# Mutating a minibinder against a lumazine-binding protein

The starting design was a helical, 78-residue minibinder that rested helices 2, 3 and 4 and its C-terminal tail against a lumazine-binding protein from Alphaproteobacteria. All structures and binding effects here were computed, not measured in a laboratory.

Target sequence: MSDDYRAVAQQLKTYFNGLHYSDTVLLRRVLHPKARYVTATGEELVNLSMDEYLPIVAKRASPASRGEERKDEIVSIEFAGPKTAFAIVHCAVGERYFTDFLTFIKDRGRWQIISKVFHYDIVTGDTRKREDETCLT

Starting design: QRSSRREERRDRRLFRRTKPRIRDLLPSELVELFDAMSEDQQLRAFRAFLRARRESRRGGASYREVAKAFARYLSQFQ

This is the structural model for those sequences.
Amino acid sequence: MSDDYRAVAQQLKTYFNGLHYSDTVLLRRVLHPKARYVTATGEELVNLSMDEYLPIVAKRASPASRGEERKDEIVSIEFAGPKTAFAIVHCAVGERYFTDFLTFIKDRGRWQIISKVFHYDIVTGDTRKREDETCLT
Amino acid sequence: QRSSRREERRDRRLFRRTKPRIRDLLPSELVELFDAMSEDQQLRAFRAFLRARRESRRGGASYREVAKAFARYLSQFQ
Repeated sequence: MSDDYRAVAQQLKTYFNGLHYSDTVLLRRVLHPKARYVTATGEELVNLSMDEYLPIVAKRASPASRGEERKDEIVSIEFAGPKTAFAIVHCAVGERYFTDFLTFIKDRGRWQIISKVFHYDIVTGDTRKREDETCLT
Repeated sequence: QRSSRREERRDRRLFRRTKPRIRDLLPSELVELFDAMSEDQQLRAFRAFLRARRESRRGGASYREVAKAFARYLSQFQ
């Protein structure tokens, strides 16, 4: 296991902790200041800067405070060269199960996420709620 | 384009007038998240919700319908 692989994996652990505890100090250590937060899963494209995304995280109730089970997983880490990597990971927040495509760069000696593009699936355990909520659009 | 900028200014004025009622209709746990959005971010979401309603031909959007759209939007952030 290379030193770079261990470094990226450690940043991913910090990332998962940052999400679970809604800890923007941890997230700022992993997310590059110029990173983009992107998803096309919902009705409209979401494309946010860190100055737009992190304030929302700071105000939400954390998954930890809700007692939510963690389902963090590193699927793969691939390196294109000494300063460029791509990771596929999973995590769970609320009713959503996330697949994150994370592009990393090594900037001033630190591996950081420069692009977070993701998809989520809604995990439902109660079909009665779905019937009661059919007109939510 | 100039027509696009004119439409954006119109939508911004409309949003500013309606924002207090939309905010009052949000679930309480999401109000702080809504307030954490910048006005430009809120406006982009608002304009997208209005566009979707026009395309669906459901007539004009109600405050309640827009608030539900904001709630769905805010609920997807990890």

On binder helix 2, L33 lay against target I56, K59 and R60, and A36 against P55 and I56. Helix 3 faced acidic residues, with binder Q41 and R44 at target E52 and binder A48 at target E44. On helix 4, binder R72, Y73, S75 and Q76 met target E43, V46, R96 and Y120, respectively. The tail, F77 and Q78, reached a largely hydrophobic patch around target Y37 and F98.

Each design was built from, and compared with, the best one so far, called the working design.

## A36P

For the A36P variant, predicted binding deteriorated sharply. Binder A36 had sat against target P55 and I56, and the variant had no reliable pose. Proline lacks the backbone NH that a helix needs, so it probably distorted helix 2.

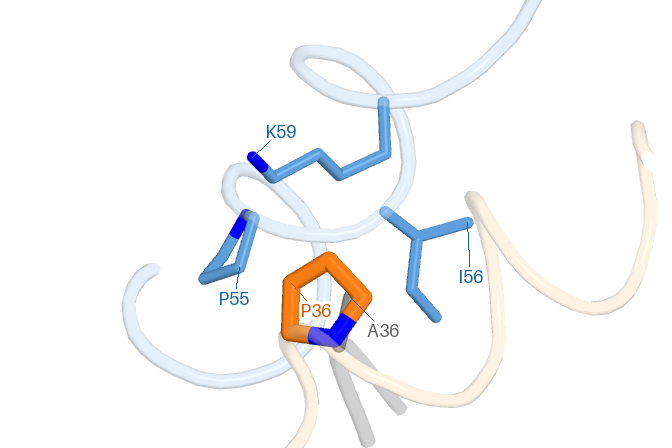
A36P overlaid on the earlier pose near target P55, I56 and K59, with the old side chain gray, the new one orange and target residues blue. Only one of the repeated predictions is pictured each time, with dashes for its possible hydrogen bonds; some don't hold up in repeat predictions, and the text doesn't count them.

## E8R and R58K

This pair, compared with the working design, was predicted to roughly preserve affinity and was not kept. Neither binder position, one in helix 1 and one in a loop, touched the target consistently before or after.

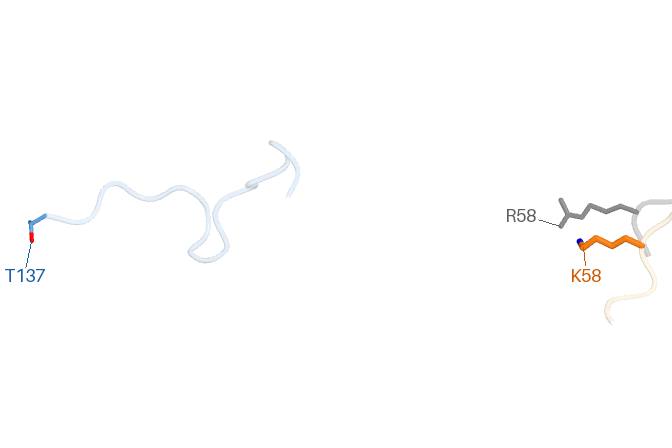
R58K, shown with target T137.

## D40R and R54E

Introducing D40R and R54E raised the binder's predicted affinity, and both entered the working design. Neither helix 3 position held a stable target contact before or after, so direct contacts did not explain the gain. Longer-range electrostatics may have contributed, but the two charge reversals were not tested separately.

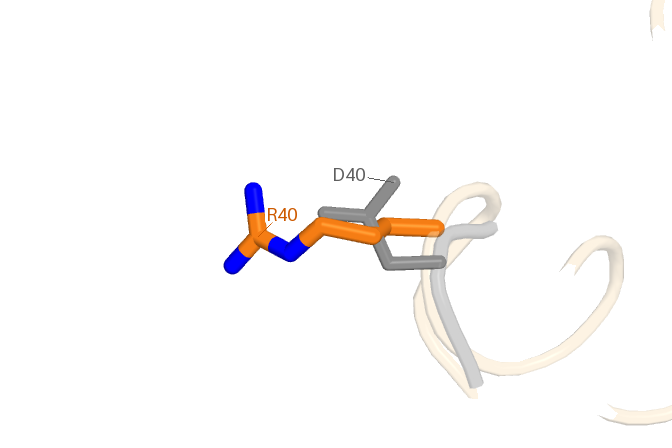
D40R, with no target residue near enough to draw.

## A48R and Q78W

With A48R and Q78W, the modelled interaction was strongly disfavoured. Binder A48 had touched target E44, while Q78 had fitted against target F98 and K116 and hydrogen-bonded to D100. No dependable pose remained. Either larger side chain could have crowded its site, even though arginine might seem to suit a nearby glutamate.

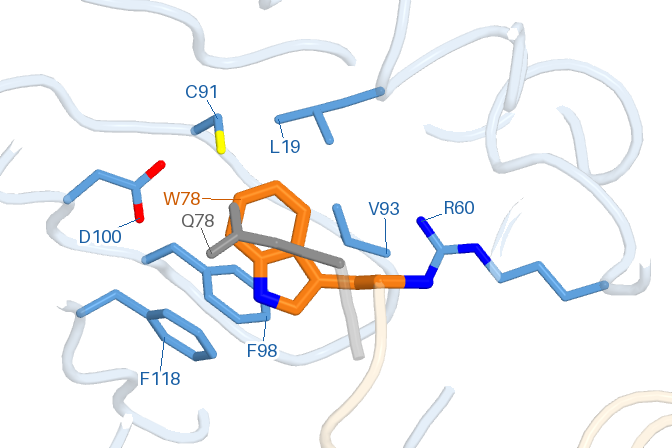
Q78W among target residues including L19, V93, F98 and D100.

## L33Y and R44Q

Basically, L33Y with R44Q pushed predicted binding far downward. Tyrosine put a bulky ring where binder L33 had met target I56, K59 and R60, and glutamine removed the charge behind binder R44's salt bridge to target E52. Without a trustworthy pose, the two effects could not be separated.

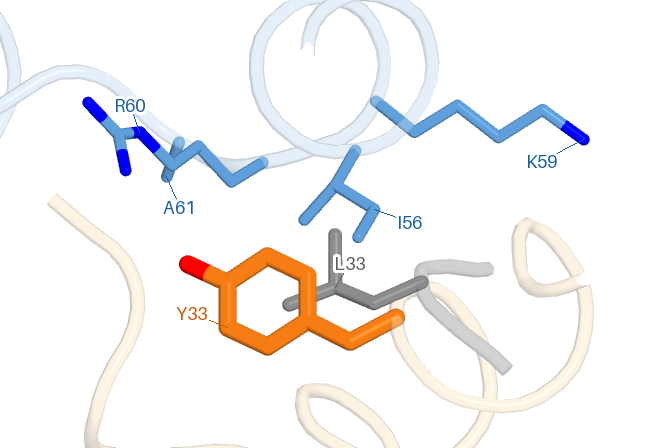
L33Y beside target I56, K59, R60 and A61.

## F49Y, F77N and Q78D

This variant showed much poorer computed binding and no settled pose. In the working design, binder F49 had leaned on target E44, and F77 on target Y37, V46, L48 and I56. Asparagine probably sacrificed that hydrophobic packing, while aspartate at 78 may have been repelled by target D100.

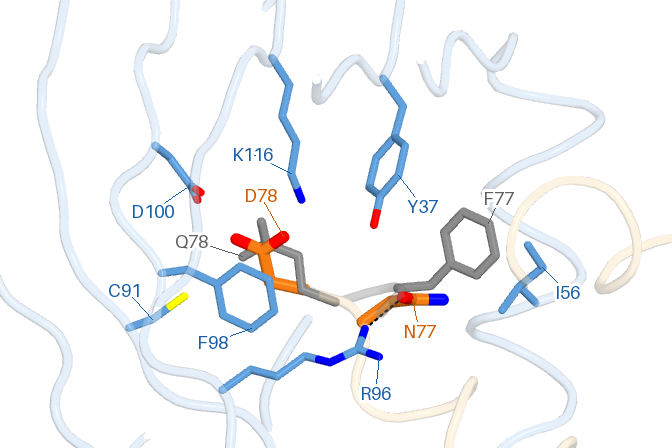
Q78D and F77N near target Y37, I56, F98, D100 and K116.

## R72F

For R72F, predicted binding fell steeply. Binder R72 had formed a salt bridge from helix 4 to target E43, and the variant could not be placed reliably. Phenylalanine cannot replace that charge pairing, which suggested that the bridge helped hold the helix in position.

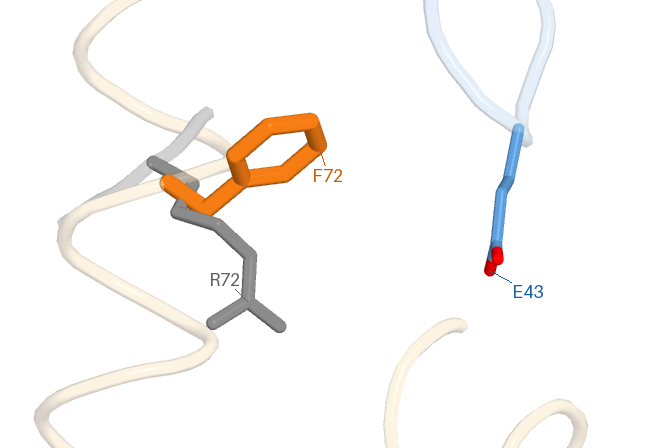
R72F next to target E43.

## L33E, Q41T and F77Y

These mutations were predicted to reduce affinity greatly, leaving no convincing pose. Glutamate put a charge where binder L33 had covered target I56, threonine shortened the side chain facing target E52, and tyrosine added a hydroxyl to the hydrophobic site at binder 77. Any of them could have been responsible.

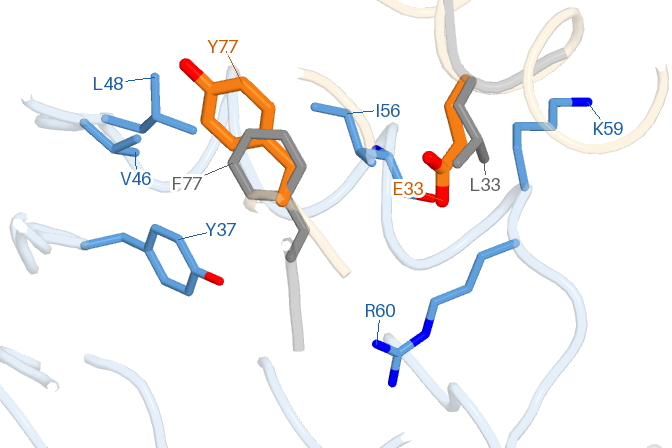
F77Y and L33E overlaid on the earlier pose, with target Y37, V46, L48, I56, K59 and R60.

## F49N

Introducing F49N lowered predicted affinity drastically, and the binding pose became uncertain. Binder F49, on helix 3, had rested against target E44. A small polar amide probably could not supply the same packing surface, although an effect on the binder's own fold was also possible.

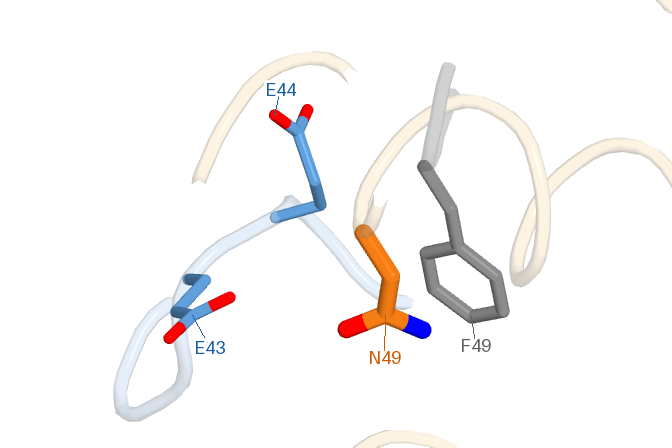
F49N near target E43 and E44.

## L33M

With L33M, the modelled interaction was favoured, and the mutation was kept. Methionine met the same target residues as leucine, I56, K59 and R60, so its flexible, unbranched chain may simply have fitted better. Elsewhere, binder E32 gained contact with target K59 and binder F77 with target Y53. Binder F49 left target E44, and binder R53 lost a salt bridge to target E43.

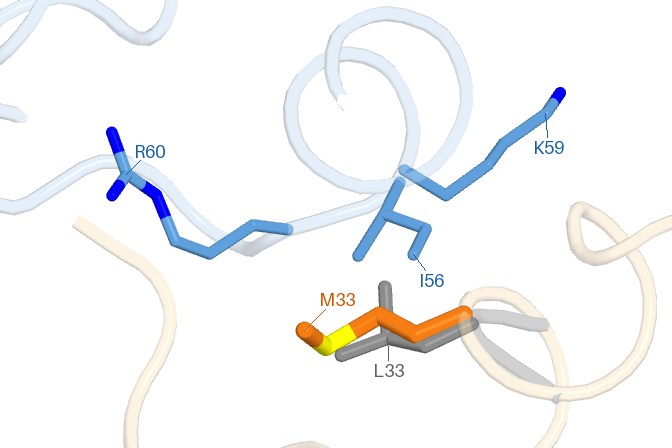
L33M against target I56, K59 and R60.

## E32D, M33Y and S75F

Together, these pushed predicted binding downward. The shorter binder D32 only grazed target K59, and Y33 kept target I56 and R60 but lost K59. Binder F75 added packing against target R96, Y120 and I122, while neighbouring Q76 lost its hydrogen bond to Y120. The extra aromatic surface apparently did not repay the losses.

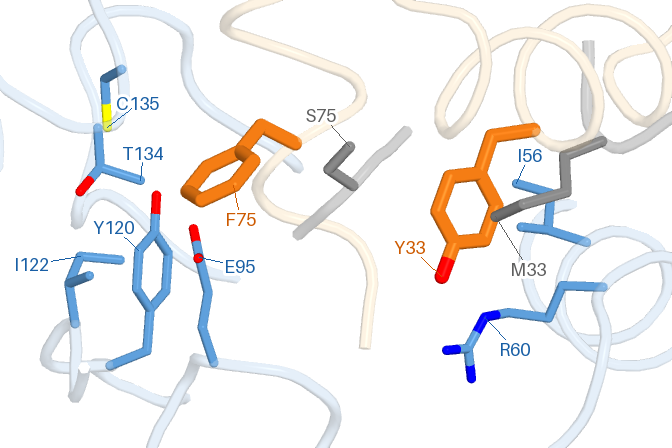
M33Y and S75F with target residues including I56, R60, Y120 and I122.

## F77K

The F77K variant showed far poorer predicted binding, with no credible pose. Binder F77 had nestled among target Y37, L48, Y53 and I56. Burying lysine's charge there would probably cost its hydration without supplying an acidic partner.

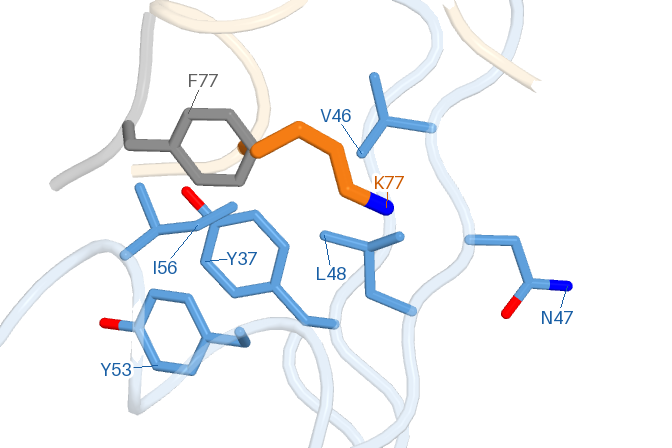
F77K overlaid on the earlier pose among target Y37, L48, Y53 and I56.

## F70A and F77I

For this pair, computed binding deteriorated severely. Binder I77 retained target Y53 and I56 but lost Y37, L48 and the backbone hydrogen bond to R60, while binder Q76 and Q78 made new contacts with target Y37. Position 70 on helix 4 had no lasting target contact either way, so any harm from alanine was probably indirect, perhaps through looser packing within the binder.

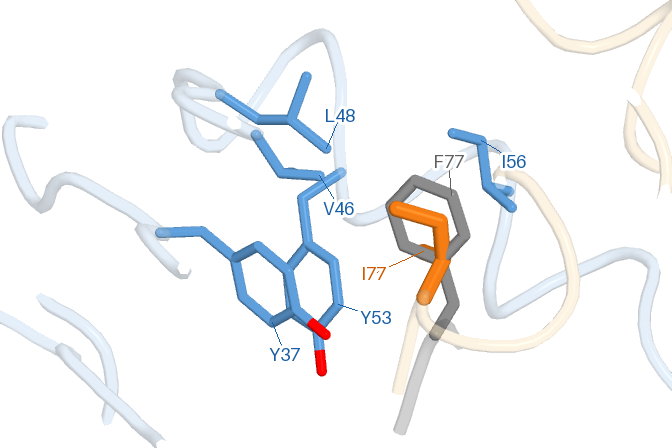
F77I with target Y37, V46, L48, Y53 and I56.

## F77S

F77S, compared with the working design, was predicted to reduce affinity heavily, and no clear pose emerged. Serine was probably too small and polar to cover target Y37, L48, Y53 and I56 as the ring had.

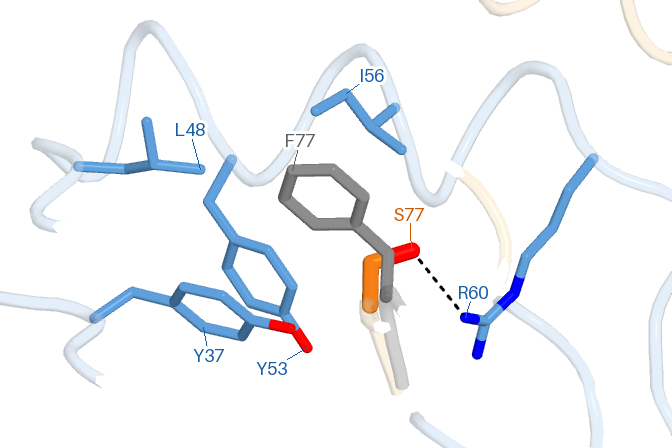
F77S near target Y37, L48, Y53, I56 and R60.

## E32G, F77I and Q78N

Introducing these mutations raised predicted affinity, and all three were carried forward. Binder I77 lost target L48 but kept Y37, Y53, I56 and the backbone hydrogen bond to R60. Binder N78 kept backbone bonds to target Y37 and Y53 and packed against V93 and F98, giving up glutamine's contacts with R60, D100 and K116. Binder G32 scarcely reached target K59, and F49 returned to target E44.

No single mutation could be credited. Still, isoleucine was evidently acceptable at 77, suggesting that its earlier failure involved F70A or the absence of these companion mutations.

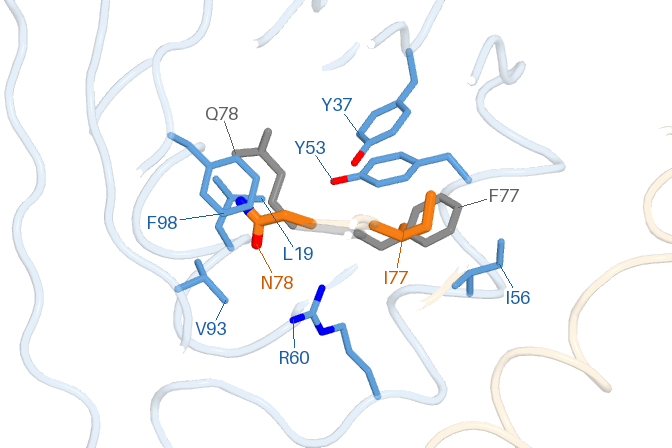
Q78N and F77I among target Y37, Y53, I56, V93 and F98.

## Q41V

With Q41V, the computed interaction was favoured, and valine joined the working design. This helix 3 position kept its contact with target E52 and added L48, plausibly covering hydrophobic surface left open when binder 77 became smaller. Binder A48 also regained target E44, and N78 formed a hydrogen bond to target D100.

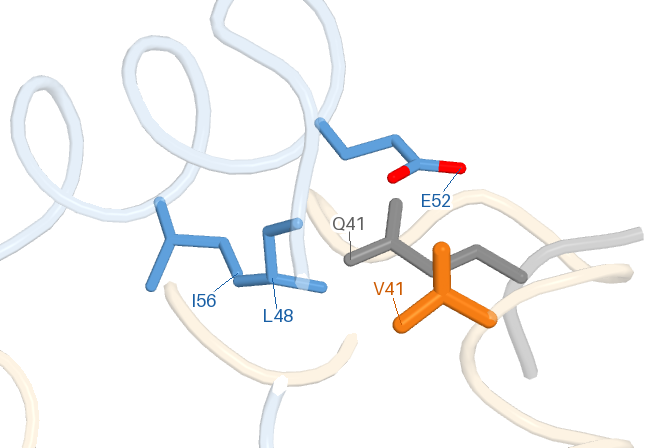
Q41V beside target L48, E52 and I56.

## D11E

Basically, D11E left predicted binding about where it was, and it was not kept. It preserved the charge at a helix 1 position that had no regular target contact in either form.

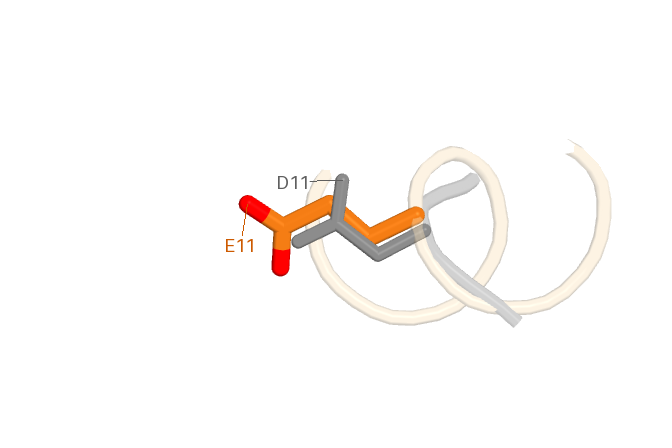
D11E, with no target residue close enough to show.

## M37K, F49I and L74F

This variant showed much poorer predicted binding and lacked a reliable pose. Binder M37, in a loop, had packed against target I56, which L74 only brushed, and binder F49 had lain on target E44. A charge beside I56, the lost ring at 49 or crowding at 74 could each have contributed.

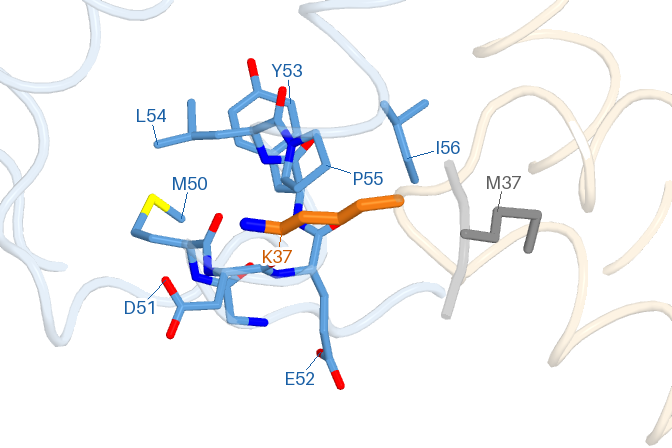
M37K overlaid on the earlier pose beside target residues S49 through I56.

## The final design and what the target wants

The best design was the one reached with Q41V. It carried E32G, L33M, D40R, Q41V, R54E, F77I and Q78N, and was predicted to bind far better than the start, with a confidently modelled interface.

Final design: QRSSRREERRDRRLFRRTKPRIRDLLPSELVGMFDAMSERVQLRAFRAFLRAREESRRGGASYREVAKAFARYLSQIN

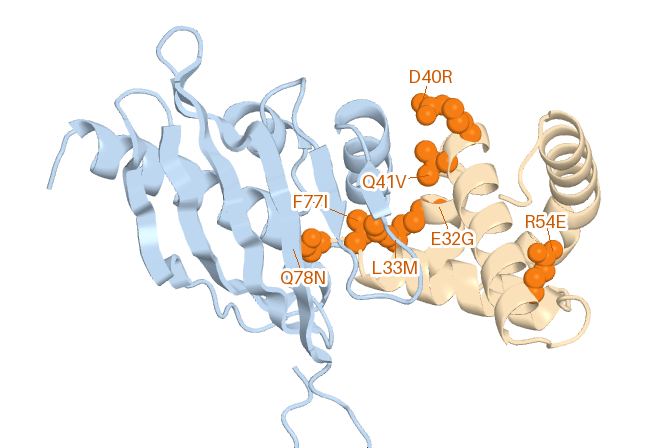
The final complex, with the target pale blue, the binder pale orange and side chains that differ from the start as orange spheres.

The predictions favoured hydrophobic cover around target I56 and L48. That meant methionine over leucine at binder 33, valine over glutamine at 41, and phenylalanine or, in a suitable background, isoleucine at 77, alongside the retained A36 and M37. At 78 they favoured a neutral amide, with the final asparagine hydrogen-bonding to target Y37, D100 and K116.

Around that centre, the favoured design paired arginines with target acids: binder R40 and R44 both ended up bridging to E52, and R72 to E43. It also kept binder F49 on target E44, Y73 on target V46, and Q76 on target Y120.

The clearest things to avoid, each predicted to be very costly alone, were proline at 36, asparagine at 49, phenylalanine at 72, and lysine or serine at 77. Tyrosine or glutamate at 33 and tryptophan or aspartate at 78 also looked unfavourable, but were only seen in combination with other mutations.